Substitutions in a nanobody designed against TsaE

The starting design was a 122-residue nanobody modelled against TsaE, a tRNA threonylcarbamoyladenosine biosynthesis protein from an unclassified Spirochaetota bacterium. Its CDR2 loop lay along a target helix, and CDR3 reached between that helix and nearby strands. All structures and binding effects described here were inferred by computation, not observed in experiments.

Target sequence: MISEDMNKQSMIVHTPEQTIEIGKEFGSKLRGGEVVLLIGVLGCGKTTFAKGVGEALGIKEDILSPSFSIMNVYEGEKLELYHFDFYRLDDETEIDDLLSEYIYLPDSVTLIEWGEKVKNLIDKYIEISFVINDGERLIEIDTRCWSETLY

Starting nanobody: EVQLQASGGGFVQPGGSLRLSCAASGSSISDYAVGWFRQAPGKEREFVSAILRSPGAVSYYADSVKGRFTISRDNSKNTVYLQMNSLRAEDTATYYCAPYDLVRFRPEYDYWGQGTQVTVSS

Predicted starting complex, target first:
Amino acid sequence: MISEDMNKQSMIVHTPEQTIEIGKEFGSKLRGGEVVLLIGVLGCGKTTFAKGVGEALGIKEDILSPSFSIMNVYEGEKLELYHFDFYRLDDETEIDDLLSEYIYLPDSVTLIEWGEKVKNLIDKYIEISFVINDGERLIEIDTRCWSETLY
Amino acid sequence: EVQLQASGGGFVQPGGSLRLSCAASGSSISDYAVGWFRQAPGKEREFVSAILRSPGAVSYYADSVKGRFTISRDNSKNTVYLQMNSLRAEDTATYYCAPYDLVRFRPEYDYWGQGTQVTVSS
Repeated sequence: MISEDMNKQSMIVHTPEQTIEIGKEFGSKLRGGEVVLLIGVLGCGKTTFAKGVGEALGIKEDILSPSFSIMNVYEGEKLELYHFDFYRLDDETEIDDLLSEYIYLPDSVTLIEWGEKVKNLIDKYIEISFVINDGERLIEIDTRCWSETLY
Repeated sequence: EVQLQASGGGFVQPGGSLRLSCAASGSSISDYAVGWFRQAPGKEREFVSAILRSPGAVSYYADSVKGRFTISRDNSKNTVYLQMNSLRAEDTATYYCAPYDLVRFRPEYDYWGQGTQVTVSS
């Protein structure tokens, strides 16, 4: 029997390459339907992590921050990737309108940079926090708000 | 599907050390993230440590073992190790290793295998 009390893990990273490696490992376990919130200040590693996820999904294009377009769509080997960045957008109604048709789709994964802005709008997600503290970088994965749905 | 076998447990006094081994058969351990878990009598299984795939092999630990335990990988021997130092009575448990699922914080397969007993007692 697997314990249900573990839902958060923290990792220290020393290089951008390690951030990519964690992103690749995380992405390799995605099954479809996941919504992933990337939370942290500008320059903390969110897009670098997303590049790792993209690599794991077999995406050949460069994963770039969609700060102007709000969303980029990428086709992976088995899953599509919807990559949002809400840095420039604060209106919850507008955010909700943009998100509503691109989350929880069984053949896709949704990554949301500046994902703290959507916590009032959705209640199922994996939260990844990027913390910079005195020259050290921490990546925290928190699954308290995520559960697999079986049909 | 890789099969992993934990070994190296034993009896040790508080403050002592042990090294556990997680050996793969039939497949290369370098293709997998590997996690260590433990279960004490009457308690739920808990996460101990994990090491990601090479290269880079990022490793991390539960707070209760951080600074005392070191996970490492030797792909040439098809084995992952858990070096346990400064052992305490509360480290007494059956220890298990498995391919690790970083999204779900549990073994990738719904299979635990046999464990290795570590007993820390004065």

Numbering is sequential along each chain and follows no antibody scheme. Binder L102, V103 and F105 covered a largely nonpolar surface including target M11, F26 and I141. Around them, binder R53, R104 and E108 formed salt bridges, while framework residues met the target's N-terminal segment. This design was the first reference, meaning the best design so far, on which the next was built.

1. R53H with V58L decreased predicted affinity. Binder R53 had formed a salt bridge with target E25 and a hydrogen bond to S28, whereas histidine made only a hydrogen bond to E25. Leucine, like valine, rested on target Q18 and I22. The lost charge pair was a plausible cause, although the two substitutions were not separated.

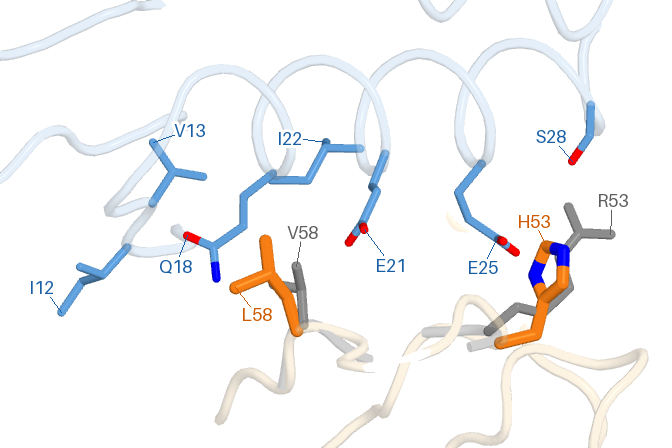
R53H and V58L near target Q18, I22, E25 and S28, with old side chains in gray, new ones in orange and target residues in blue. In every panel, a dashed line is a polar contact in that particular model; the text follows the consensus of the predictions, so the two can differ.

2. Y100F brought a large predicted loss. The tyrosine had hydrogen-bonded to target Q9, and the variant could not be placed confidently on the target. Since phenylalanine lacks only the hydroxyl, that group appeared to matter, whether through this contact or by supporting the shape of CDR3.

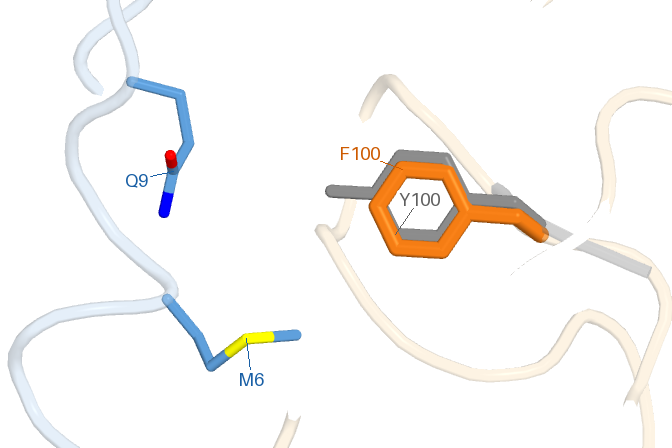
Y100F beside target M6 and Q9.

3. L102K was predicted to impair binding severely. Leucine had nestled among target M11, E25, F26 and I141, and no reliable pose emerged with lysine. Despite the nearby glutamate, this site was mostly hydrophobic, so burying a charged amine there was probably costly.

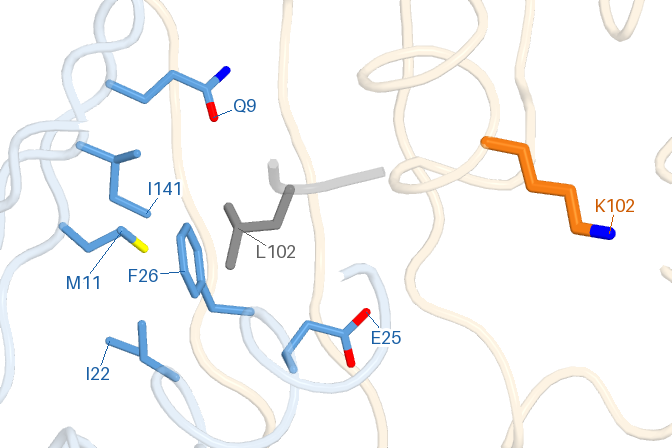
L102K laid onto the reference pose, among target M11, E25, F26 and I141.

4. With G56R, predicted affinity decreased. Glycine had only grazed target E21, and arginine lay against it without forming a salt bridge. Binder R53 also came close to the like-charged target K29, a repulsion that may have outweighed the added contact. The starting design remained the reference.

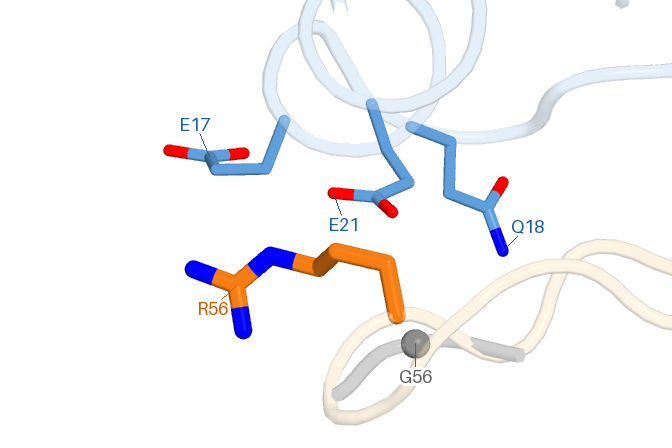
G56R near target E17, Q18 and E21.

5. F105L gave a predicted gain and became the reference. Leucine kept the contacts with target N7, K8, Q9, I141 and T143 but gave up M6. Binder F37 now met target M6, and binder E44 reached I2 and S3, while binder Y60 and Y100 lost their hydrogen bonds to target Q9. The smaller hydrophobic side chain may have let the framework settle against the N-terminal segment. The result also suggested that one lost hydrogen bond did not fully explain design 2.

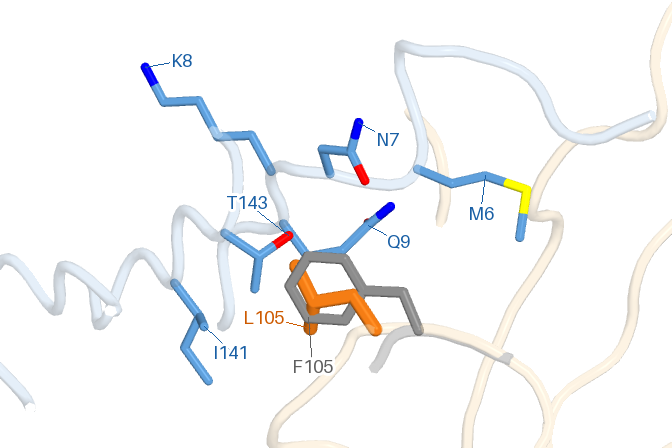
F105L among target M6, N7, K8, Q9, I141 and T143.

6. E108K sharply decreased predicted affinity. Glutamate had formed a salt bridge with target K29, whereas lysine found no stable partner. Backbone hydrogen bonds from binder R45 to target M1 and S3 also disappeared. Reversing the charge probably turned a useful attraction into repulsion.

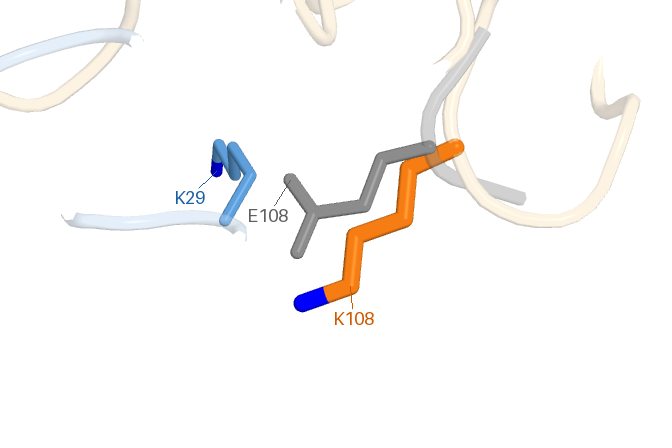
E108K beside target K29.

7. A33S with V58I was predicted to improve binding, and both joined F105L in the reference. In CDR1, serine hydrogen-bonded to target E25, which alanine had simply touched. Isoleucine retained valine's contacts with target Q18 and I22 while offering more nonpolar surface, and framework contacts with the target's N-terminus shifted. Either the new hydrogen bond or fuller packing could have contributed.

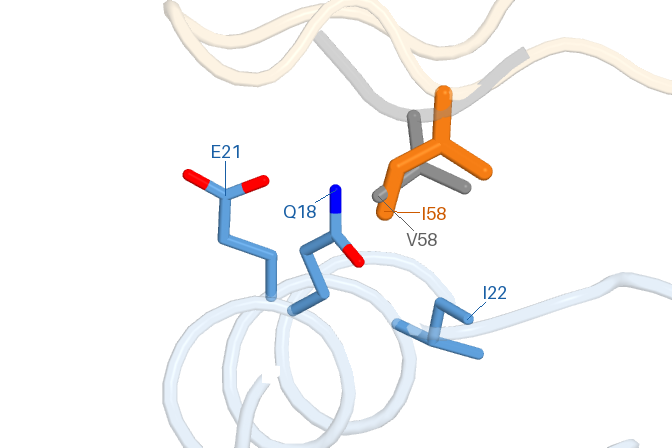
V58I against target Q18, E21 and I22.

8. V103I with L105G produced a large predicted loss. Isoleucine met the same target residues as valine, namely F26, K29 and L30. Glycine, however, abandoned leucine's packing, including that on target I141 and T143, and only brushed M6 and Q9. Emptying this site seemed the likelier cause, and new hydrogen bonds to target Q9 did not rescue the pair.

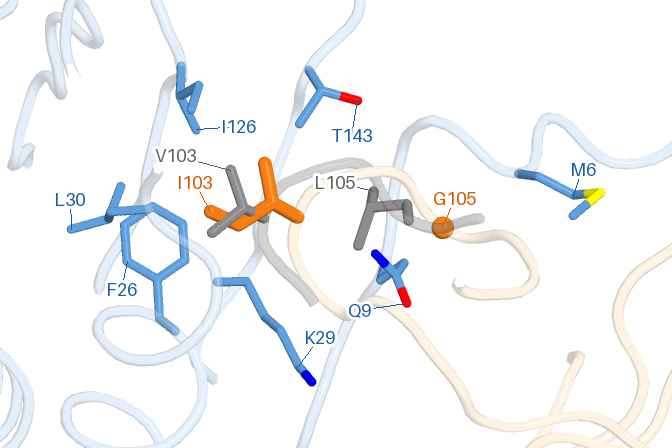
V103I and L105G with target M6, Q9, F26, K29, L30 and T143.

9. R104L was predicted to impair binding. Arginine had formed salt bridges with target E34 and E148 and a hydrogen bond to the K29 backbone. Leucine made only glancing contact with target R31, T143 and W146. Those polar interactions apparently justified holding an arginine here, even beside the positive target R31.

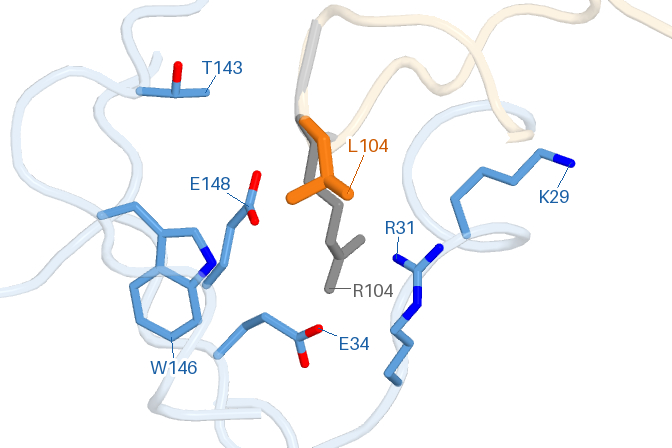
R104L near target K29, R31, E34, W146 and E148.

10. Combining D101E and R104G greatly decreased predicted affinity. In the reference, binder D101 paired with target R31, next to the salt bridges made by binder R104. The variant had no dependable pose. Glycine removed the arginine's charge and may have loosened the loop, but the longer acid at 101 could also have contributed.

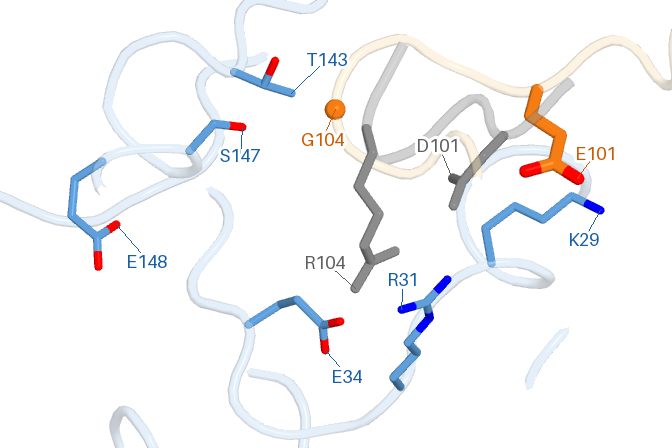
D101E and R104G near target K29, R31, E34 and E148.

11. S33N led to a predicted loss. Asparagine preserved the hydrogen bond to target E25 and added packing, so its own contacts did not explain the outcome. Binder R53 lost its hydrogen bond to target S28, among other shifts, hinting that the larger side chain disturbed its neighbours.

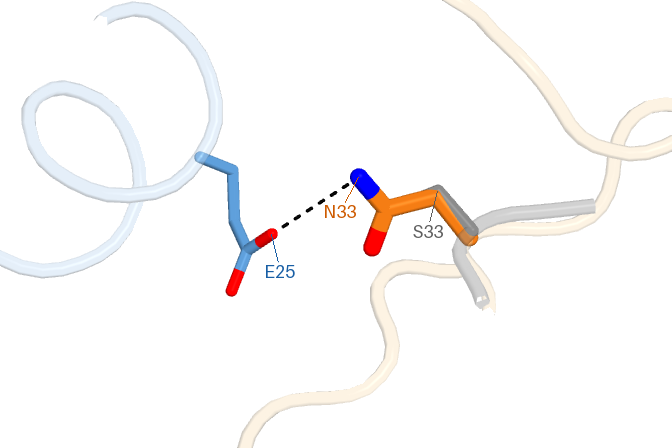
S33N beside target E25.

12. Y100F with D101E was predicted to impair binding severely. In this reference, binder Y100 only skimmed target Q9, E25 and K29, while binder D101 lay against K29 and paired with R31. The variant's placement was uncertain. Both substitutions were chemically conservative, yet Y100F alone had brought a large predicted loss in design 2, so the effect of D101E remained unresolved.

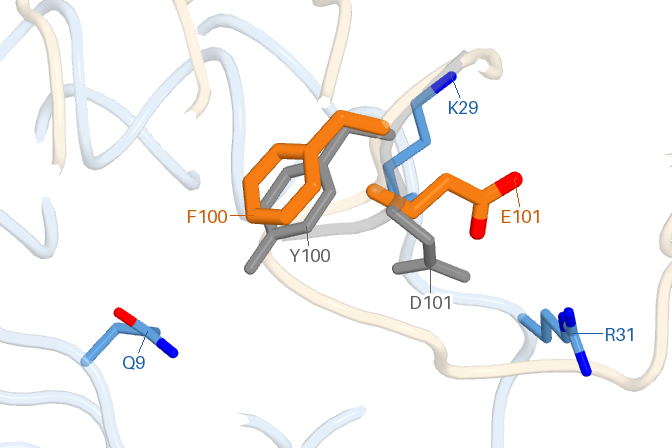
Y100F and D101E laid onto the reference pose, near target Q9, K29 and R31.

13. I58L with L105I caused a large predicted loss. Binder I58 had rested on target Q18 and I22, and binder L105 between the N7 to Q9 stretch and I141 and T143. No convincing pose was found after the exchange. Leucine and isoleucine differ in branching but not in size, so shape probably mattered at one or both positions.

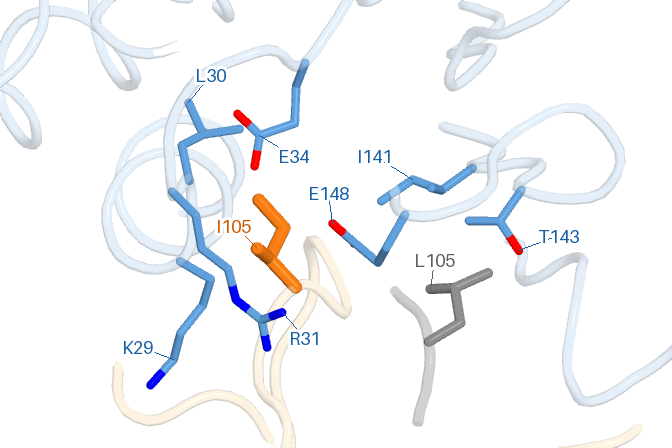
L105I laid onto the reference pose, with target K29, R31, E34, I141 and T143.

14. With L105Q and R106W, predicted affinity decreased. Glutamine kept part of leucine's packing and hydrogen-bonded to target T143 and the backbones of N7 and I141. Binder R106 had scarcely reached target E148, and tryptophan made no lasting contact. The new hydrogen bonds may not have repaid the cost of stripping water from the amide, although the tryptophan could equally have been responsible.

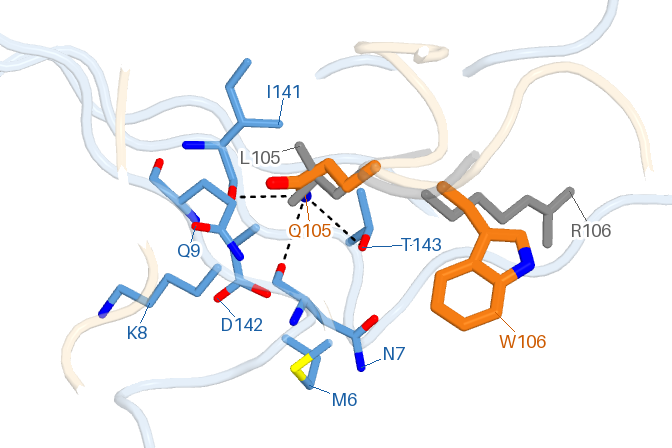
L105Q and R106W near target N7, Q9, I141 and T143.

15. S54Y left predicted affinity essentially unchanged and was not retained. Serine had hydrogen-bonded to target E21, whereas tyrosine spread over E21, K24 and E25. Broader packing along the helix seemed roughly to balance the lost polar contact.

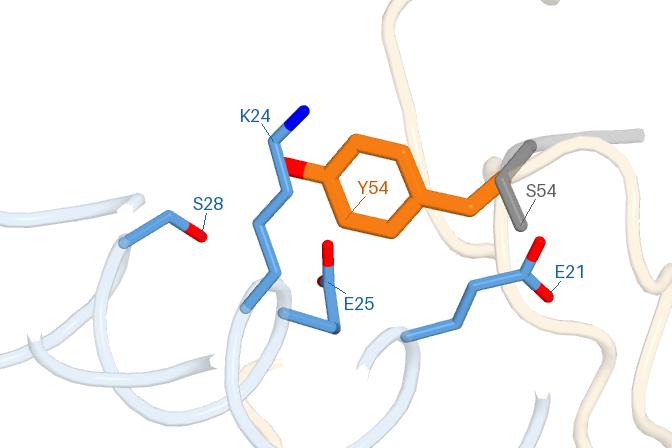
S54Y alongside target E21, K24, E25 and S28.

16. L52F with G56Y increased predicted affinity, and this design became the reference. Leucine had only lightly touched target M11, I22 and E25, but phenylalanine packed against all three. Tyrosine lay on target E21 and K24, where glycine had offered almost nothing. Binder S54 lost its hydrogen bond to target E21, while binder R53 was no longer close to the like-charged K29. The rings plausibly filled space along the helix, although their contributions were not separated.

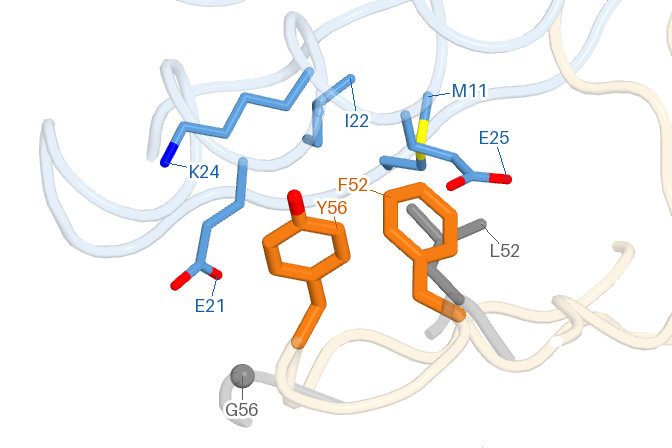
L52F and G56Y with target M11, E21, I22, K24 and E25.

Design 16 was the best overall. It carried A33S, L52F, G56Y, V58I and F105L, had a confidently modelled interface and showed a large predicted gain over the starting design.

Final nanobody: EVQLQASGGGFVQPGGSLRLSCAASGSSISDYSVGWFRQAPGKEREFVSAIFRSPYAISYYADSVKGRFTISRDNSKNTVYLQMNSLRAEDTATYYCAPYDLVRLRPEYDYWGQGTQVTVSS

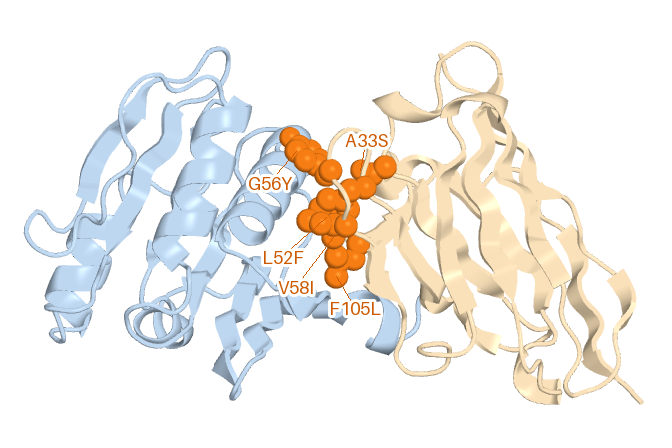
The final complex, with the target in pale blue, the binder in pale orange and side chains that differ from the start as orange spheres.

Taken together, the predictions favored a hydrophobic CDR3 centre bordered by complementary charges. Binder L102 and V103 covered the surface around target F26, and leucine was the best residue tried at 105, against target I141 and T143. At the border, the favored design kept arginine at 104 for target E34 and E148, glutamate at 108 for K29, aspartate at 101 for R31 and arginine at 53 for E25. The evidence was most direct at 104 and 108, and for keeping tyrosine at 100. Along the target helix, the predictions favored a small hydrogen-bonding serine at binder position 33 with isoleucine at 58, and aromatic rings at 52 and 56, with each predicted gain arising from a pair.

The predictions argued against burying a charge at 102, reversing the charge at 108, removing it at 104, dropping the hydroxyl at 100, and placing arginine at 56 or asparagine at 33. Glycine, isoleucine and glutamine at 105 and leucine at 58 also accompanied predicted losses, though always alongside another substitution. Neither extra contacts nor chemical similarity guaranteed a good result, and the preferred side chains appeared to match both the shape and the polarity of their sites.